Our target is a bacterial protein containing a phosphotyrosine protein phosphatase I domain. The site of interest runs from a loop through a helical stretch to a strand and the loop beyond, mixing acidic side chains with proline and aromatic rings.

Here is the target sequence: MKILFICRGNVGRSQVATELYNQKHPNQASSAGTIVDVPGQKLSERSGATNAIIVMKELSIDMSDNITTQLTQNMLDNYDKVVVMAEPENIPEYLSKSSKFEYWDVLDMRGQDLSITRKLRDQIKELIVQRLD

We begin with this helical minibinder of 92 residues: SLSFAEKVLKILEEKKEKILDRLEKNEGKRQIELFFIAERRLKAKAEAAIYDDSNEDSKKELVERLKNILIRFGGESEKDVEKLFKERLGVV

Structure prediction before any mutation:
Amino acid sequence: MKILFICRGNVGRSQVATELYNQKHPNQASSAGTIVDVPGQKLSERSGATNAIIVMKELSIDMSDNITTQLTQNMLDNYDKVVVMAEPENIPEYLSKSSKFEYWDVLDMRGQDLSITRKLRDQIKELIVQRLD
Amino acid sequence: SLSFAEKVLKILEEKKEKILDRLEKNEGKRQIELFFIAERRLKAKAEAAIYDDSNEDSKKELVERLKNILIRFGGESEKDVEKLFKERLGVV
Repeated sequence: MKILFICRGNVGRSQVATELYNQKHPNQASSAGTIVDVPGQKLSERSGATNAIIVMKELSIDMSDNITTQLTQNMLDNYDKVVVMAEPENIPEYLSKSSKFEYWDVLDMRGQDLSITRKLRDQIKELIVQRLD
Repeated sequence: SLSFAEKVLKILEEKKEKILDRLEKNEGKRQIELFFIAERRLKAKAEAAIYDDSNEDSKKELVERLKNILIRFGGESEKDVEKLFKERLGVV
């Protein structure tokens, strides 16, 4: 199943979900953000990605060279499902009205300490198992 | 007197019935569910901040979240929301 994972900045939640899903389903998921500061920037260059990179390295997954992608409406056409973890009040209407839309209530990793970031990673892993596997 | 966070919560509570009526008439179940999630998150942030009126970053967060809820789910204009916030919260 081809899945597009969405969060706000594409530096935490959506990047983590994509890597965890692709670990079991190679090359089947991608990610984007609803409001990306610098599209195309490496995660290693984003201070907001630091703890997400660390907690994924604990699982032997290196996200350092991943890039940020700004969501556009036409991207939805390439996926079977679009999983959104952005704050509900910031979700564009075309996304929340799509038949492919599924919402996961996962807090933003940005600004969280390492312990909370690890818990959010584990929450995403469990959601993948419960909702997508 | 109400803290800043309590004033934010009061505004949300005063607006809730009108928001739900608008969503029921014009949108549907999914948008109502998304509104309840946004409400829950705003309430959690506000409740954590009730006893800390000195945190300007927290106040900015509460204002921005409430503004986006009123616009996205309530259908209010940015101009009307800014006027309301100036009058009720003292925010420009």

Every structure and binding outcome here is computed rather than measured. Each step makes replacements in the parent sequence, meaning the best design so far.

## Step 1: Charged positions

We start with E27→K, R40→H and R41→P. Binder E27, in helix 1, pairs with target K97 but lies near the like-charged E93. In helix 2, both arginines form salt bridges with target D105. R41 also reaches the target's E87 and V106 backbone, close to its positive R13.

The modelled interaction gets much weaker. None of the new residues holds a contact. Losing the salt bridges probably hurts, and proline may also distort the helix.

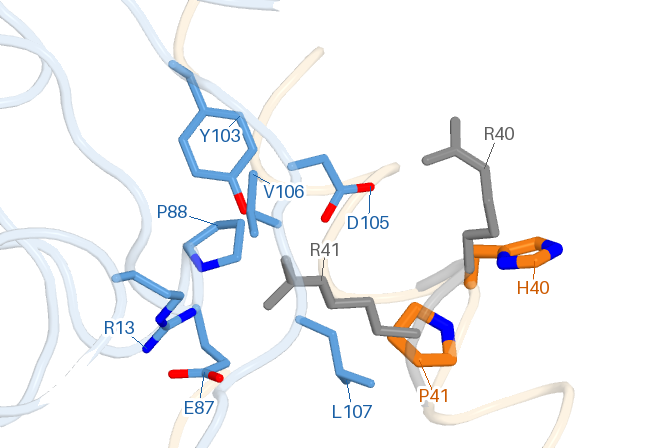
R41→P and R40→H near target E87, D105 and V106, with old side chains gray, new ones orange and target residues blue. Each close-up shows one of several predicted models, with close polar atoms joined by dashes; the text goes by what most predictions agree on, which may be fewer bonds.

## Step 2: Smaller side chains

Next come Q31→G in helix 2 and K60→A in helix 3. Q31 hydrogen-bonds to target S96, while K60 has no lasting contact.

This pair is predicted to strengthen binding, and we carry it forward. Neither new residue engages the target, but binder N26 gains a backbone hydrogen bond to target K97, and binder R30 settles against target S96. Binder E27 trades its K97 salt bridge for packing against target E93. Perhaps removing the glutamine lets its neighbours sit closer, though neither replacement is tested alone.

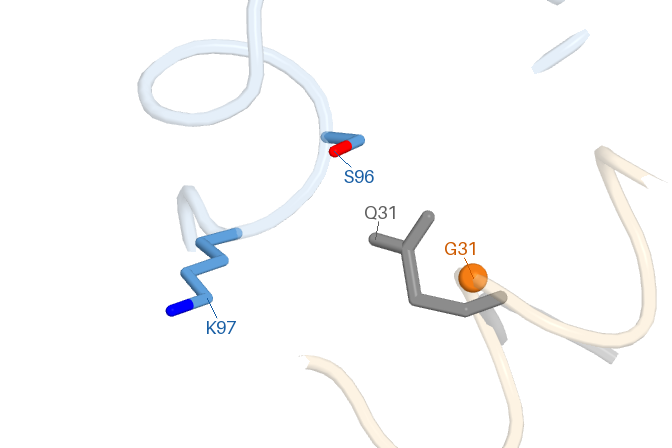
Q31→G beside target S96 and K97.

## Step 3: The amino terminus and helix 2

Now consider S1→N, F36→L and A44→E, at positions with no persistent target contact.

The modelled interaction gets stronger, so all three join the parent sequence. The new residues also stay off the target, while binder R41 gains packing against target L107 and loses its bridge to E87. The benefit may be indirect; the contacts don't clearly explain it.

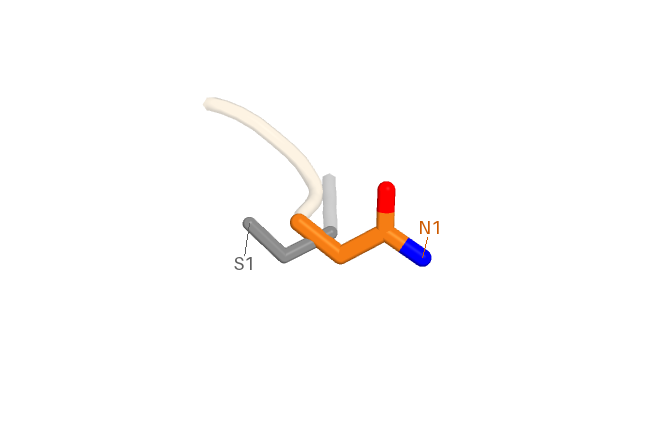
S1→N, with no target residue close enough to draw.

## Step 4: A glutamate and two rings

We try E17→K in helix 1, Y51→D in a loop and F85→L in helix 4. All three original residues lie outside the interface.

Predicted binding is about the same, and the parent sequence stays. The replacements find no partners either, which probably explains the indifference.

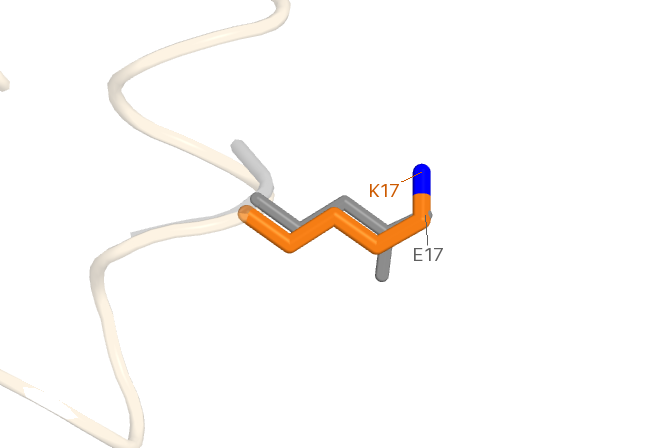
E17→K, with no target residue in range.

## Step 5: Arginines on two helices

Here we make R30→Q, E64→D and R72→A. R30, in helix 2, hydrogen-bonds to the target backbone at S96 and S98 and rests against S96 and F101. In helix 3, E64 has no target partner, while R72 by now lies along target E89 and E93, hydrogen-bonding to S96 and the I91 backbone.

Together they are predicted to weaken binding greatly. Q30 keeps the bond to target S96 and the F101 contact but loses S98, and A72 touches only target E89. Binder N26 and E27 lose contacts too. Arginine's reach and multiple hydrogen-bond donors likely matter at one or both positions.

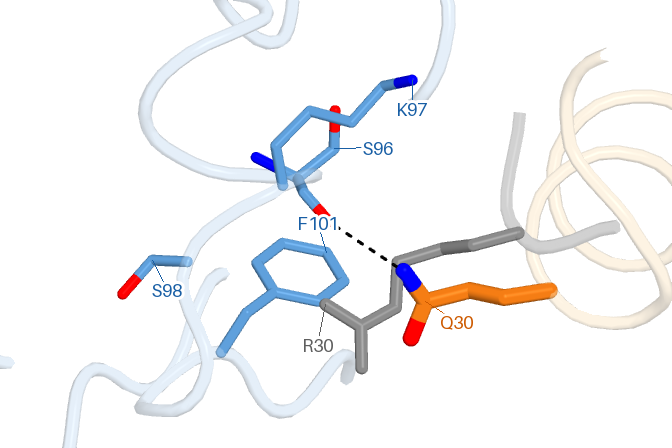
R30→Q beside target S96, S98 and F101.

## Step 6: Opposite charge reversals

E17→K and R88→E reverse charges in helices 1 and 4, where neither original residue engages the target.

The modelled interaction is essentially unchanged, so we keep neither. Both new charges remain unpaired with the target, presumably too distant to matter.

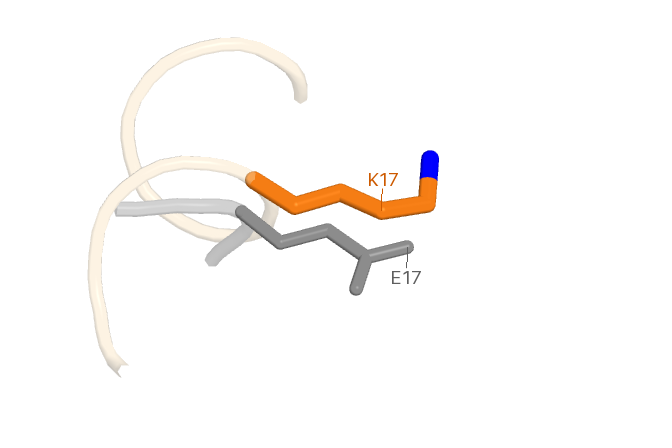
E17→K, with no target residue near enough to show.

## Step 7: An aspartate and two rings

Y51→D and F85→L return, now with D21→K in helix 1. None of these positions has a stable target contact.

Predicted binding holds level, and the parent sequence stands. No contacts appear, suggesting that these positions contribute little to recognition.

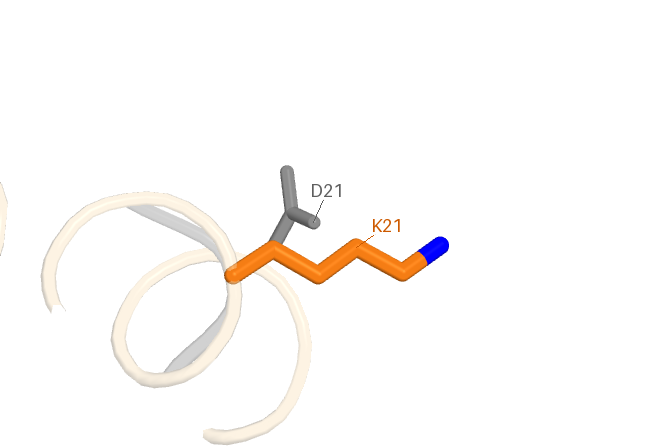
D21→K, with no target residue nearby.

## Step 8: Helices 1 and 4

What about E13→K and K86→R? One reverses a charge and one preserves it, both away from the contact surface.

We see no real shift in the modelled interaction and adopt neither. The likely reason is that neither new side chain reaches the target.

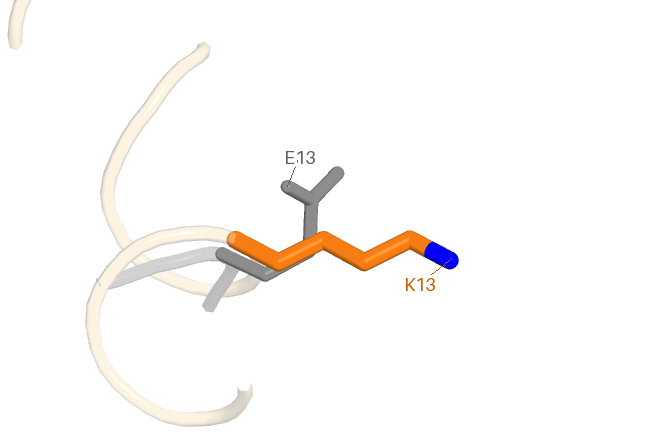
E13→K, with no target residue in view.

## Step 9: Charge and polarity

The replacements are R41→E, I69→V and F73→N. R41 pairs with target D105 and leans on L107. In helix 3, I69 and F73 both touch target E89, and F73 also covers target P88.

Predicted binding weakens sharply. The binder can't be placed reliably, so we have no new contacts to read. Plausibly, glutamate repels target D105 while the smaller helix 3 residues give up packing.

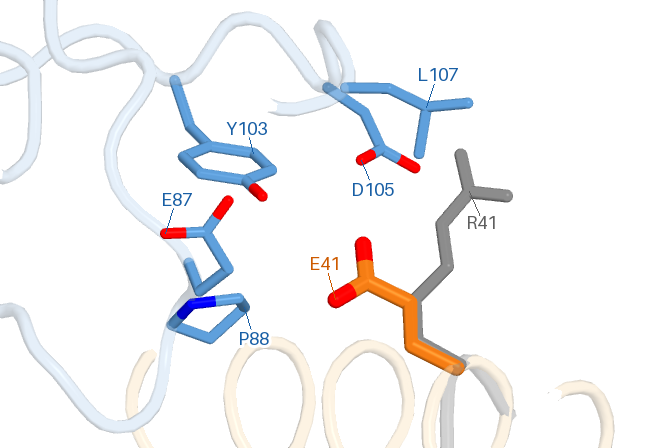
R41→E, laid onto the parent's pose, near target E87, D105 and L107.

## Step 10: Charge and bulk

We turn to N26→E, A38→Y and R41→K. N26 has its backbone hydrogen bond with target K97, A38 sits against target P88, and R41 meets target D105 and L107.

The modelled interaction becomes far weaker, again without a trustworthy binding geometry. Tyrosine may be too large for the space beside P88, and lysine may not reproduce arginine's bonding, but we can't separate these effects.

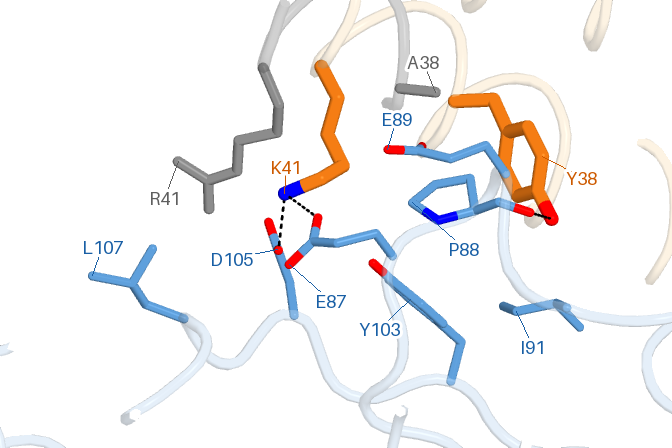
R41→K and A38→Y with target P88, Y103 and D105.

## Step 11: Across helices 2 and 3

Now take R41→V, I69→K and F73→Y. In the parent sequence, R41 contacts target D105 and L107, I69 meets target E89, and F73 spans target P88 and E89.

This combination is predicted to weaken binding substantially. Y73 still lies against target P88 and adds a hydrogen bond to its backbone, but V41 and K69 disengage, and binder N68 loses its bond to target N90. Those losses apparently outweigh the gains, which include binder L34 reaching target I91.

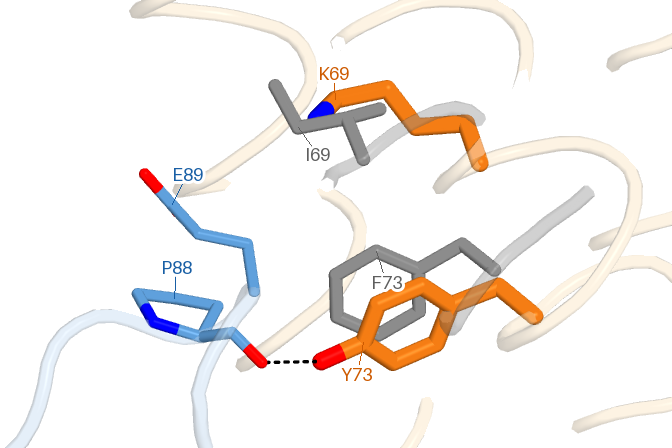
F73→Y and I69→K beside target P88 and E89.

## Step 12: Within helix 3

We pair E64→Q with F73→I. E64 has no regular partner, whereas the F73 ring rests on target P88 and E89.

The result is a much weaker modelled interaction. I73 retains target E89 but loses P88, and Q64 stays unengaged. Binder R72 gains a bond to target N90 but leaves E89, and binder N26 and E27 lose contacts. Losing the ring against proline is the likelier cause, although it isn't isolated.

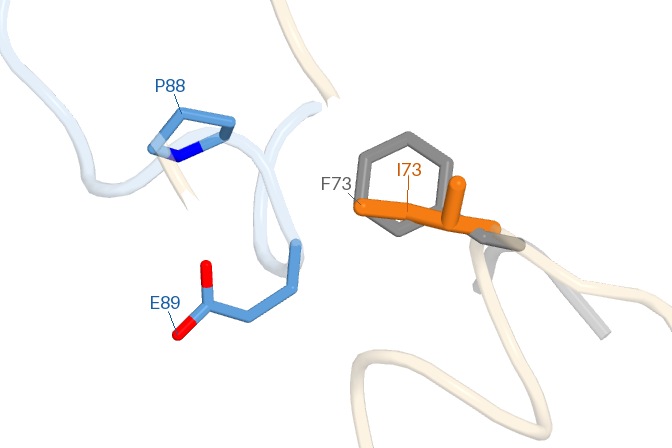
F73→I next to target P88 and E89.

## Step 13: Helices 3 and 4

V63→A trims a side chain, and K86→R keeps a positive charge. Neither original residue belongs to the interface.

Binding is predicted to stay much as it was, so the parent sequence remains. Both replacements stay clear of the target, and the fold appears to tolerate them.

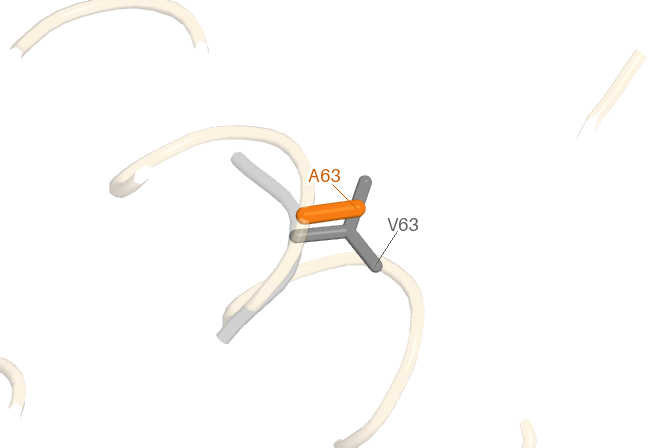
V63→A, with no target residue close enough to appear.

## Step 14: A ring and shorter side chains

Consider R30→W, E64→D and R65→A. R30 contacts target S96, S98 and F101, E64 is unengaged, and R65 forms a salt bridge with target E89.

The modelled interaction weakens greatly. W30 spreads over target S96, F101, E102 and Y103 and bonds to the F101 backbone, but the S96 and S98 hydrogen bonds disappear. So does the E89 salt bridge, along with packing by binder R41 and I69. Broader contact seemingly cannot repay the lost polar interactions.

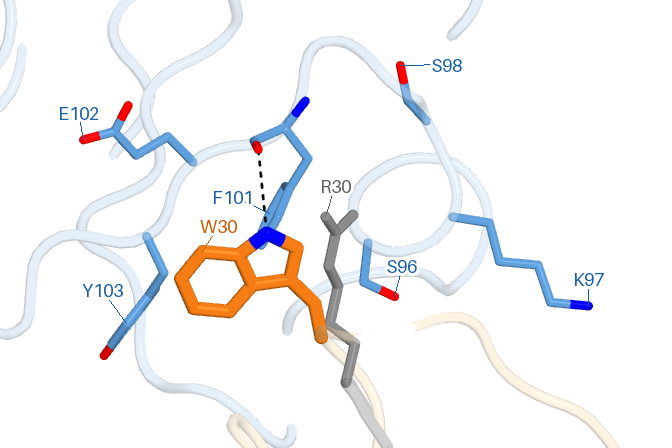
R30→W among target S96, S98, F101 and Y103.

## Step 15: Charge and length

Here the replacements are E27→K, R30→N and E64→D. E27 lies against target E93, R30 bonds to the target's S96 and S98 backbone, and E64 has no partner.

These are predicted to weaken binding. K27 finds no salt bridge with target E93, and D64 only grazes target R8. N30 keeps target S96 and F101 but misses S98, and binder N26 loses its bond to target K97. Every R30 replacement loses the S98 bond, suggesting that it matters.

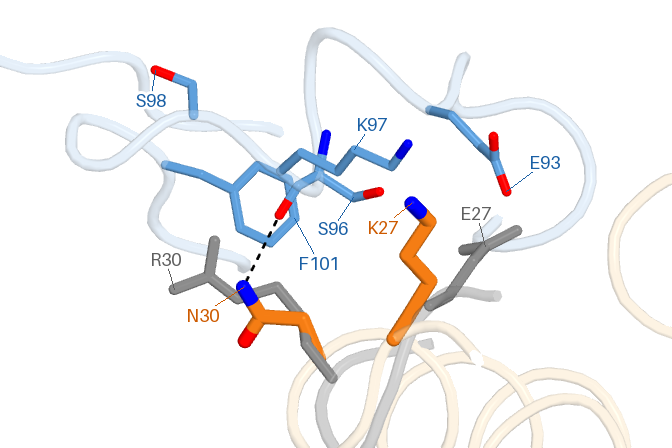
R30→N and E27→K near target E93, S96, S98 and F101.

## Step 16: Lysines in helix 1

E17→K and D21→K together replace two acidic residues that make no sustained target contact.

The modelled interaction hardly moves, and we retain the parent sequence. Neither lysine finds a target partner, so charge here probably has little influence.

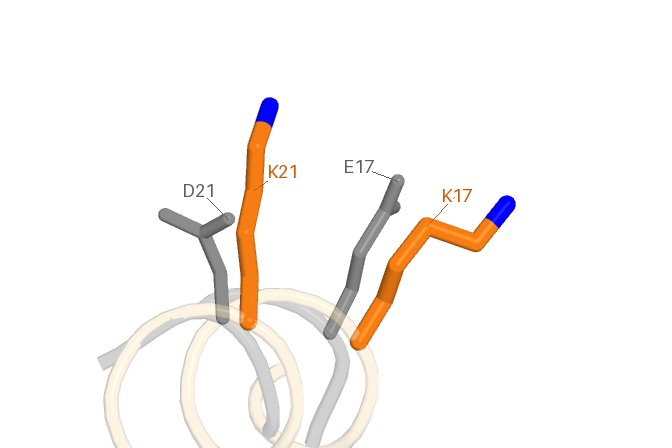
E17→K and D21→K, with no target residue within drawing distance.

## What this target wants

The best design carries Q31→G and K60→A from step 2, plus S1→N, F36→L and A44→E from step 3. Its modelled interaction is much stronger than the starting design's, and its interface is predicted with confidence.

Here is its sequence: NLSFAEKVLKILEEKKEKILDRLEKNEGKRGIELFLIAERRLKEKAEAAIYDDSNEDSKAELVERLKNILIRFGGESEKDVEKLFKERLGVV

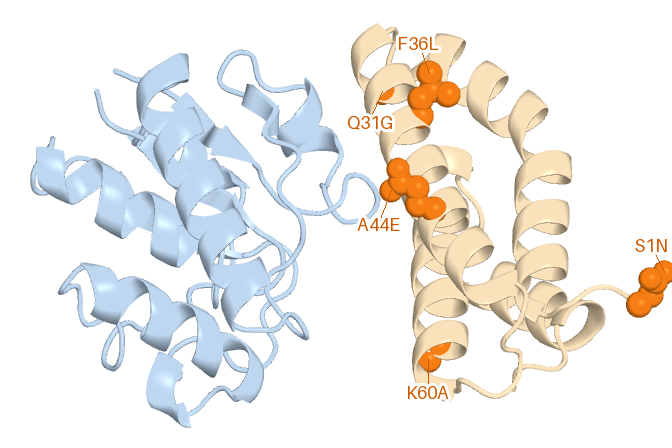
The final complex, with the target pale blue, the binder pale orange and side chains that differ from the start as orange spheres.

The predictions favor a nonpolar centre around target P88, formed by binder L34, I37, a small A38 and an aromatic F73. L34 and I37 also meet target Y103.

Around that centre, they favor arginines: R40 and R41 for target D105, R65 for target E89, R30 for the target backbone at S96 and S98, and R72 for target I91 and S96. Binder I69 adds packing against target E89, and binder N68 a hydrogen bond to target N90.

Because the replacements come in groups, individual roles remain inferences. Still, the predictions argue against replacing those arginines, crowding position 38 or removing the ring at 73. Distant charge reversals do little, while the favored changes preserve the central side chains and appear to adjust how they sit on the target.